# A minibinder against NADH dehydrogenase iron-sulfur protein 3

The target is mitochondrial NADH dehydrogenase [ubiquinone] iron-sulfur protein 3, possibly just one domain of it: MLFLPATVRQQNDVIHKQLSAFGEYVAEILPKYVQQVQVTCFNELEICIHPDGIIPVLTFLRDHTNAQFKSLSDLTAVDIPTRQNRFEIVYNLLSLRFNSRVRVKTYTDELTPLESSVSVYKASNWYEREIWDMFGVFFANHPDLRRILTDYGFEGHPFRKDFPLSGYVEVGVW

The starting design is a helical minibinder of 77 residues: EKISKKDLRKIYEILLENYDEFKENPNQAYVKYYYIFKKYLSEKRLRIVMRYLLAIMYKFAGGGTYEEMYEEYKKVQ

Predicted starting complex, target first:
Amino acid sequence: MLFLPATVRQQNDVIHKQLSAFGEYVAEILPKYVQQVQVTCFNELEICIHPDGIIPVLTFLRDHTNAQFKSLSDLTAVDIPTRQNRFEIVYNLLSLRFNSRVRVKTYTDELTPLESSVSVYKASNWYEREIWDMFGVFFANHPDLRRILTDYGFEGHPFRKDFPLSGYVEVGVW
Amino acid sequence: EKISKKDLRKIYEILLENYDEFKENPNQAYVKYYYIFKKYLSEKRLRIVMRYLLAIMYKFAGGGTYEEMYEEYKKVQ
Repeated sequence: MLFLPATVRQQNDVIHKQLSAFGEYVAEILPKYVQQVQVTCFNELEICIHPDGIIPVLTFLRDHTNAQFKSLSDLTAVDIPTRQNRFEIVYNLLSLRFNSRVRVKTYTDELTPLESSVSVYKASNWYEREIWDMFGVFFANHPDLRRILTDYGFEGHPFRKDFPLSGYVEVGVW
Repeated sequence: EKISKKDLRKIYEILLENYDEFKENPNQAYVKYYYIFKKYLSEKRLRIVMRYLLAIMYKFAGGGTYEEMYEEYKKVQ
């Protein structure tokens, strides 16, 4: 019973075990990309992936017969400055077929581009633009991001907390 | 953490030689050069180079000119 529709009359413990089993299944099928699987205390399945796995993992979840997460309900970013890879990117997916949700998470920094997920979910277009606007995360192969720096000037991205222009102060020593 | 003079000069040369590309399509230009450099540089050196490239891009995007960037380039000796 791989991440099937929630049993509305069942205990949260049963739902938790079903979500855990599905998460482990995804990890077994896509071991190259899946780094961690967990279910929160609110019965929310989270799958942490390597950034190189965005397209293969999302495509698997969208198309696999026992998953069918055909809807992207939300795509968000969180800035966690204490991490080396400070930006947490969260894909919130919905399977109407199985009445189920999953969060796919990956991490990047201000320098490493992520592959755009627009090829998998058209809804990603707007969300990725907002993440770029707010955090300055680069998306490779996004159709609409070509002019953002020129549109906003160099006032910086509103949610970047520590982008100093003076980062090359000691160039002359070398 | 610190960039070599050689790498900093190279960054300015790329920005100046491709000034219109970076001005018109900065996101696509950044991603293009990220992957070009990734082929040749260690991950540590790549991060240093791209950090300085991005800082210079930000410095000149809000009304900077080719001539202003060239004057900064000349200071890298």

The site consists mostly of target loops. Binder helix 2 lays Asn27, Tyr30, Val31 and Tyr34 across a largely nonpolar patch that includes target Leu111, Pro113 and Phe138. From helix 3, Arg47 and Arg51 form salt bridges with target Asp109 and Glu110, Leu54 rests on Phe138, and Tyr58 hydrogen-bonds to His157. Throughout, residues numbered above 100 are the target's and the rest are the binder's.

The structures are modeled, so every effect on binding is a prediction rather than a measurement. Each candidate is made from, and compared with, the best design so far, called the parent.

## Toward the target's C-terminal stretch

The first candidate, Y35V/Y58I, ranks worse than the starting design. Tyr35 on helix 2 only grazes target Pro113, and valine makes no lasting contact. At position 58, isoleucine has no hydroxyl to offer His157 and meets Phe154 in place of His157 and Phe163. Binder Val31 also leaves Phe138. Either mutation could be responsible.

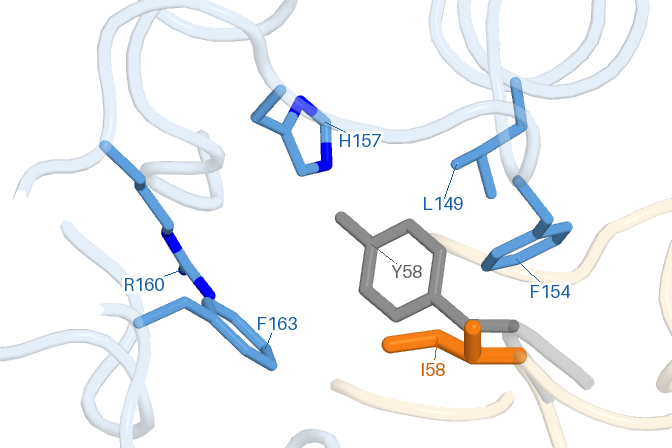
Y58I, with the old side chain in gray, the new one in orange, and target residues including Phe154, His157 and Phe163 in blue. Throughout, dashed lines are the polar contacts of just the one model drawn; the discussion ignores those that don't recur across predictions.

With A55E/E72K, predicted affinity rises, and this candidate becomes the parent. Neither original residue holds a steady contact. In a shifted pose, Glu55 on helix 3 lies against target Tyr168, while Lys72 on helix 4 lies along Trp174 and hydrogen-bonds to its backbone. Tyr58 loses its packing on His157. Lysine plausibly suits its spot because its long carbon chain can cover a ring while its amine donates a hydrogen bond, though this pair alone cannot assign the credit.

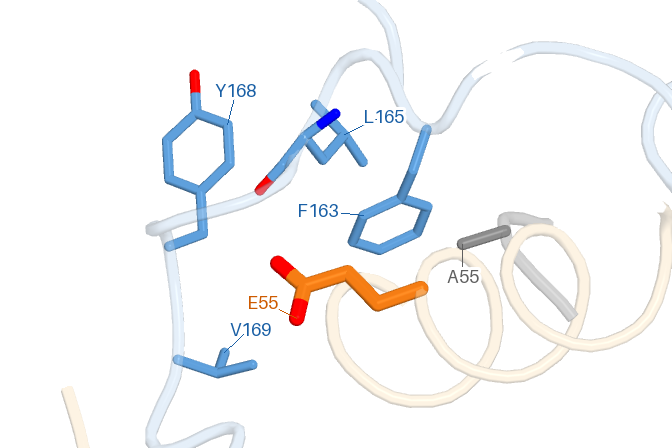
A55E beside target Phe163, Leu165, Tyr168 and Val169.

Y12M, on helix 1, is disfavored by the calculation. Tyrosine and methionine both just brush target Trp174. The pose moves, but the contacts do not explain the decline.

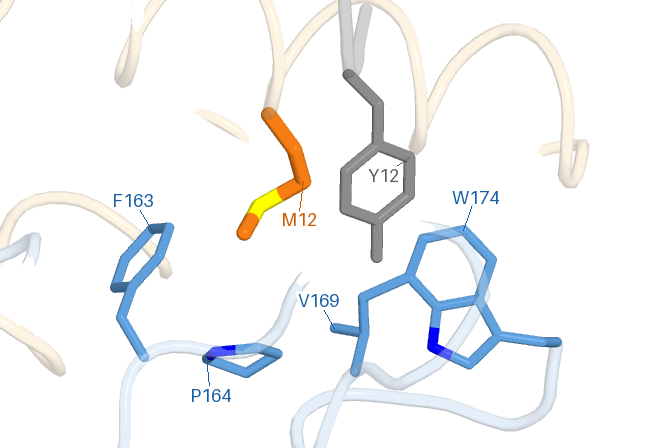
Y12M with target Phe163, Pro164, Val169 and Trp174.

## Aromatic side chains on helices 1 and 2

Y34N makes a far poorer predicted binder. In the parent, Tyr34 on helix 2 covers target Thr112 and Pro113; with asparagine, the binder cannot be placed with confidence. Aromatic rings stack well on proline, and a small polar amide probably cannot replace that broad surface.

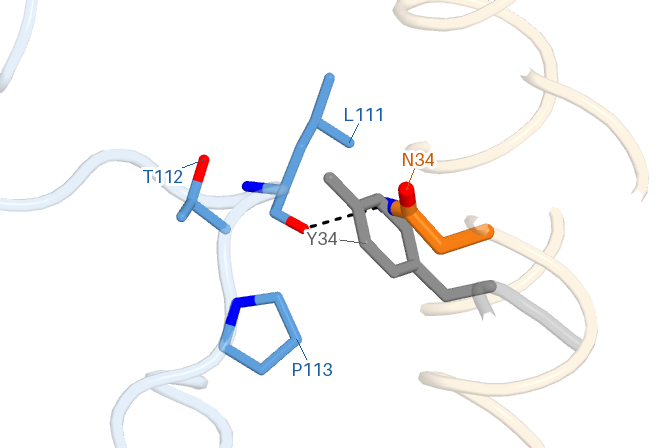
Y34N next to target Leu111, Thr112 and Pro113.

For F22N, computed binding goes down sharply. Neither residue at this helix 1 position steadily touches the target, yet the binder settles differently. Helix 1 picks up contacts with target His157, Phe159 and Tyr168, while Asn27, Tyr30 and Tyr58 lose their packing on Phe138, Leu111 and Phe163, respectively. Phe22 may support the binder's own fold and so position the residues that do make contact.

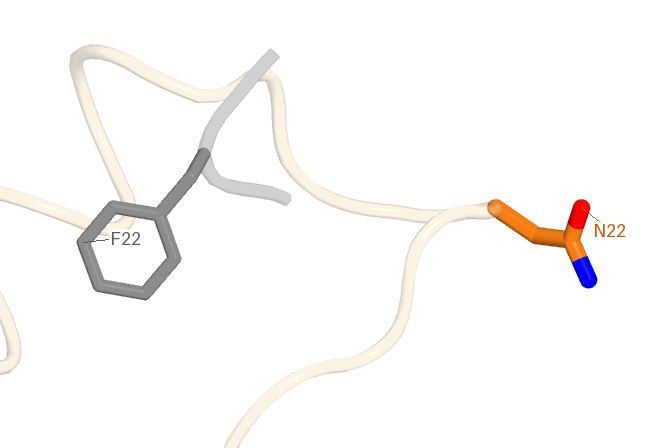
F22N, with the old binder laid onto the new pose and no target residue near enough to draw.

## The rim of the interface

E55A ranks about level with the parent, which keeps Glu55. The restored alanine gives up target Tyr168 and only skims Leu165, while the pose shifts and Tyr58 regains its packing on His157. This candidate differs from the start by E72K alone, so Lys72 appears to carry most of the earlier gain.

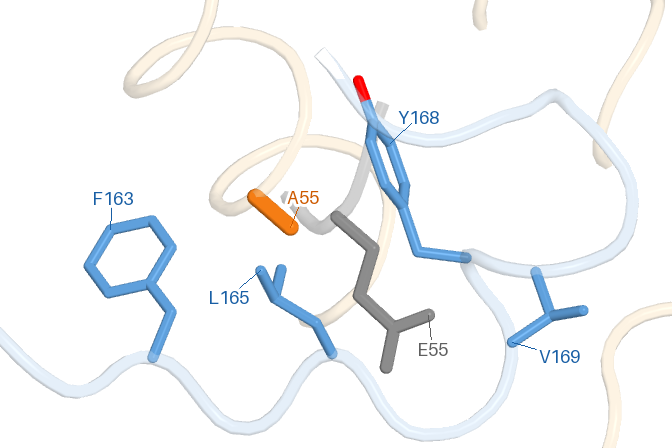
E55A near target Phe163, Leu165, Tyr168 and Val169.

E17D/Q28N is favored by the calculation, and both mutations pass into the parent. Each shortens a side chain while keeping its chemistry. Position 17 on helix 1 stays clear of the target, and Asn28 on helix 2 gains only a glancing contact with His142. The pose adjusts, bringing binder Met57 onto target Phe138. The benefit may be indirect, and it cannot be assigned to either mutation.

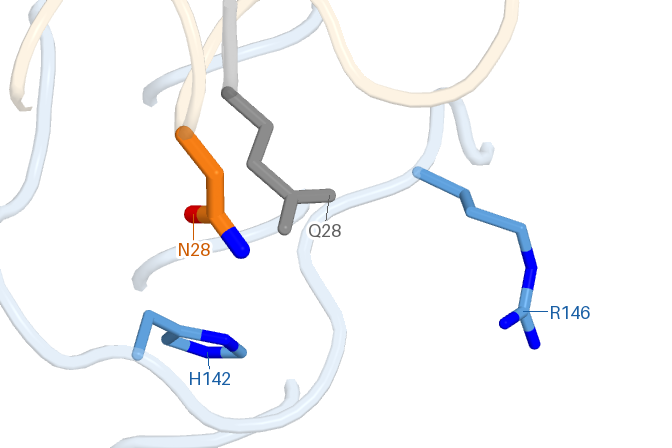
Q28N with target His142 and Arg146.

## The middle of helix 3 and the end of helix 4

With L54H, predicted affinity falls steeply. Histidine sits against target Phe138 and Phe163 just as leucine does, and binder Glu55 gains a contact with Val169, but Arg51 loses its salt bridge to Glu110. A rigid, polar ring may be poorly accommodated beside these phenylalanines even though it touches them.

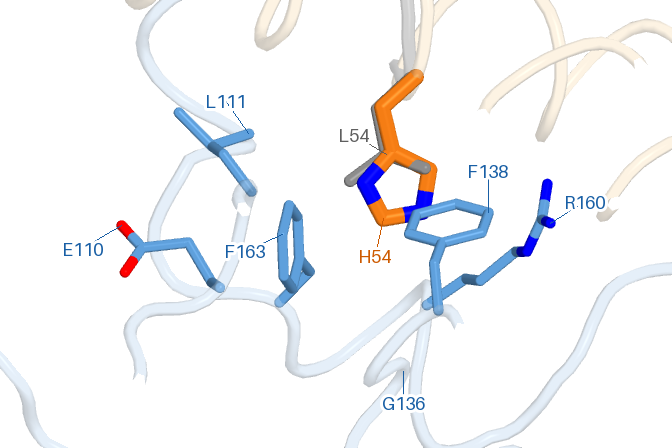
L54H among target Glu110, Leu111, Phe138 and Phe163.

K75N leaves computed binding about unchanged and is not kept. Neither side chain at this helix 4 position engages the target, and a new contact between binder Leu54 and target Leu165 brings no evident benefit.

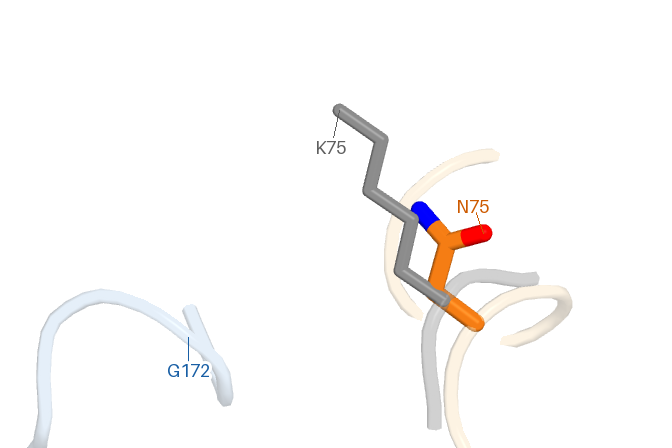
K75N near target Gly172.

L54K ranks about the same as the parent, so Leu54 stays. In a shifted pose, lysine leaves target Phe163, keeps Phe138 and hydrogen-bonds to the backbone of Glu110. Binder Tyr12 and Ile56 lose the packing they have on Trp174 in this parent. The Arg51 salt bridge also breaks, so its loss alone is unlikely to explain the histidine result. Flexible lysine may compensate by offering its carbon chain to Phe138 while finding a partner for its polar tip.

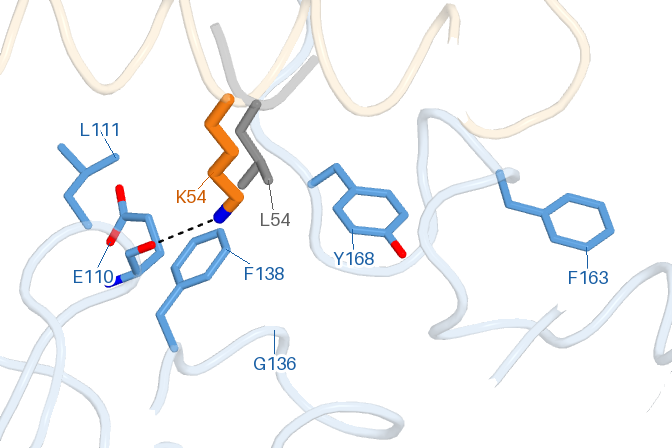
L54K among target Glu110, Leu111, Phe138 and Phe163.

E55K is neither favored nor disfavored by the calculation, and the parent stands. Glu55 now rests on target Phe163, whereas lysine, with the pose altered, only brushes Val169. As both alanine and a charge reversal are tolerated, a negative charge seems unnecessary here.

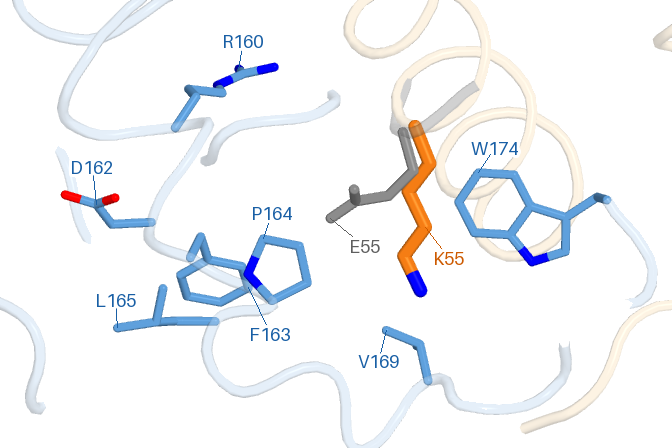
E55K with target Arg160, Asp162, Phe163 and Val169.

## Tyrosines and charged residues across the binding face

Y34Q ranks far worse. Once the ring that covers target Thr112 and Pro113 is replaced, the model again finds no reliable placement for the binder. Glutamine is longer than asparagine but fares similarly, suggesting that extra reach cannot substitute for a flat aromatic surface.

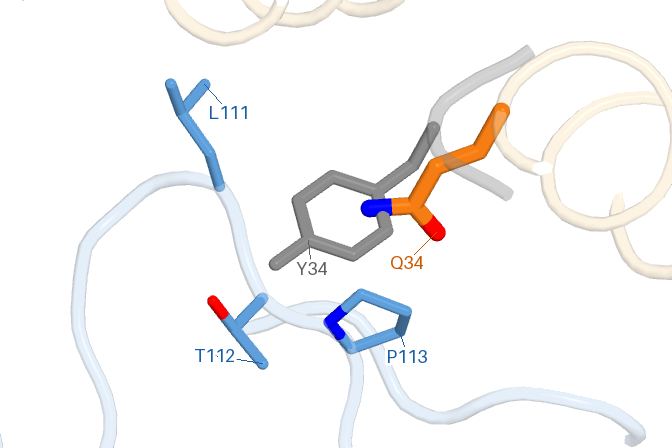
Y34Q next to target Leu111, Thr112 and Pro113.

With Y12R/Y58I, predicted affinity holds roughly steady, and neither mutation is kept. Arg12 lies against target Trp174 as tyrosine does. Ile58 trades contacts with His157 and Arg160, including the hydrogen bond, for nonpolar packing on Phe159 and Phe163. As the pose shifts, binder Tyr52, Lys59 and Tyr73 reach Tyr168, Val169 and Trp174, while Met57 and Lys72 lose packing. The Tyr58 hydrogen bond thus looks dispensable in this setting, perhaps because other contacts compensate.

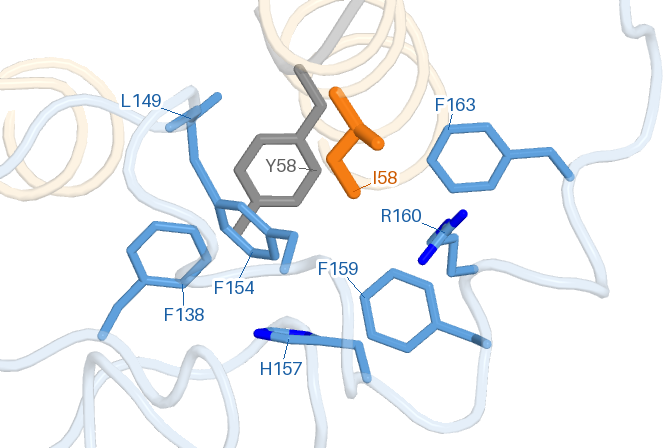
Y58I surrounded by target His157, Phe159, Arg160 and Phe163.

R51M/K72Y gives a poorer predicted binder. Uncharged Met51 cannot keep the salt bridge to target Glu110, and it leaves Leu111 for Tyr168. Tyr72 still touches Trp174 but lacks lysine's hydrogen bond to the backbone, and binder Met57 comes off Phe138. Each mutation removes a polar interaction, so either or both may account for the decline.

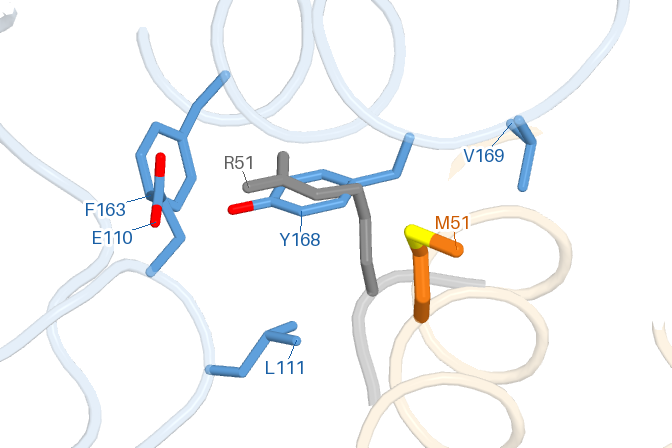
R51M with target Glu110, Leu111 and Tyr168.

Y30M/E55R is strongly disfavored by the calculation. Tyr30 on helix 2 nestles against target Leu111 and Phe138 and hydrogen-bonds to the Leu111 backbone; methionine retains only Phe138. Position 55 moves from Phe163 to Tyr168, binder Pro26 gains Leu149, and Met57 loses Phe138. The tolerance already seen at position 55 makes Y30M the likelier cause, although neither mutation is tested alone.

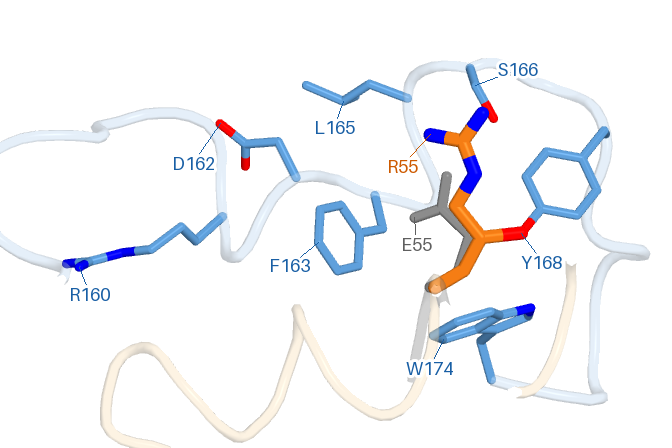
E55R beside target Arg160, Asp162, Phe163 and Tyr168.

## The starts of helices 1 and 2

For K5Y/P26E, computed binding goes down. Position 5 has no stable target contact before or after, and Glu26 meets target Trp132 as proline does. The pose changes, however, and binder Tyr12, Ile56 and Lys72 lose their packing on Trp174. Proline's rigidity may help set the start of helix 2, but a contribution from K5Y cannot be excluded.

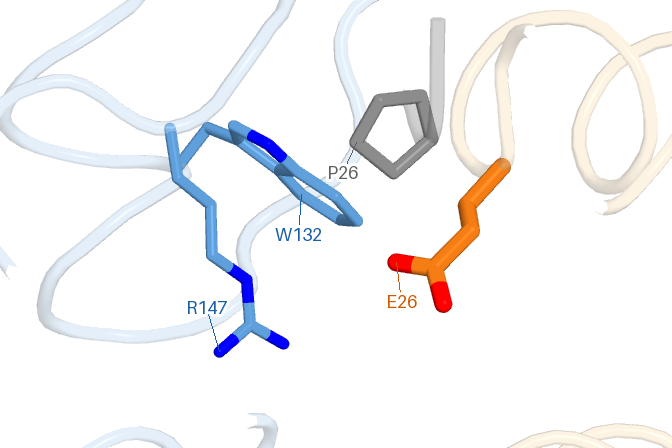
P26E near target Trp132 and Arg147.

N27H ranks better and is carried forward. Histidine preserves asparagine's contacts with target Trp132, Phe138 and Leu145, along with the hydrogen bond to the Phe139 backbone, and adds packing against Phe139. Binder Val31 gains contact with Phe138 as Met57 loses it. The ring probably fills this aromatic pocket more fully while still satisfying the backbone, a polar partner that histidine at position 54 does not find on the target.

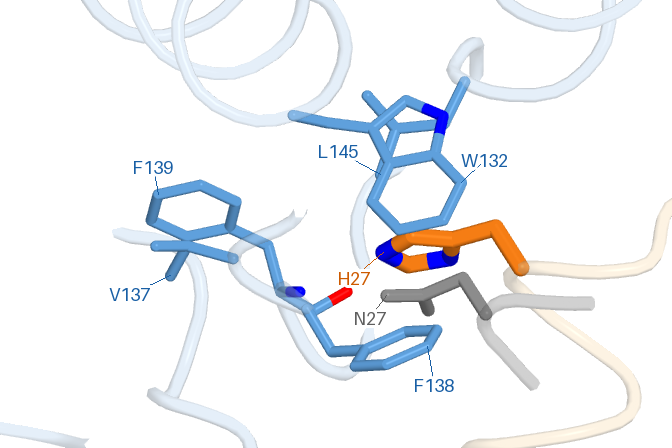
N27H among target Trp132, Phe138, Phe139 and Leu145.

## The interface as a whole

The best design carries E17D/N27H/Q28N/A55E/E72K and ranks far better than the start, with a confidently predicted interface.

Its sequence is: EKISKKDLRKIYEILLDNYDEFKENPHNAYVKYYYIFKKYLSEKRLRIVMRYLLEIMYKFAGGGTYEEMYEKYKKVQ

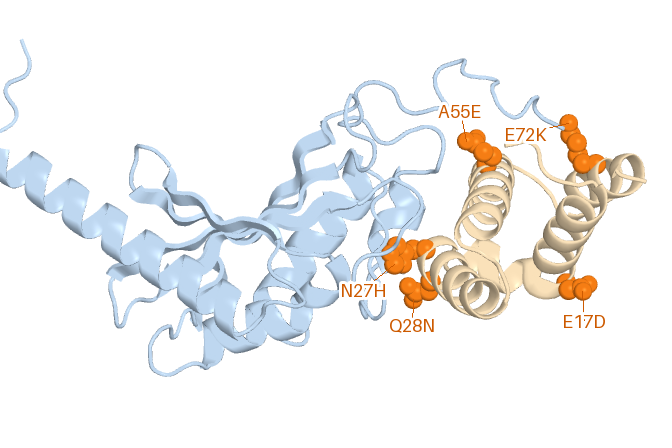
The final complex, with the target in pale blue, the binder in pale orange, and side chains that differ from the start as orange spheres.

The predictions favor a binder whose helix 2 covers the target's nonpolar loops and hydrogen-bonds to their exposed backbone. That means histidine at 27 for Phe139 and its neighbors, tyrosine at 30 for Leu111 and Phe138, and an aromatic ring at 34 over Thr112 and Pro113. Val31 and Tyr35 extend this surface across Pro113 and Ala140.

On helix 3, the favored design pairs Arg47 and Arg51 with target Asp109 and Glu110, and Tyr58 with His157, though Arg47 is untested and the other two are changed only alongside a second mutation. Position 54 appears to want an aliphatic chain against Phe138, from leucine or lysine, while position 55 accepts alanine, glutamate or lysine. Lys72 seems useful when introduced, but its contact with Trp174 is not among those of the final model.

The predictions argue against amides at position 34, histidine at 54 and probably the loss of Tyr30. They also favor keeping Phe22 over a small polar replacement, even though it makes no steady contact with the target.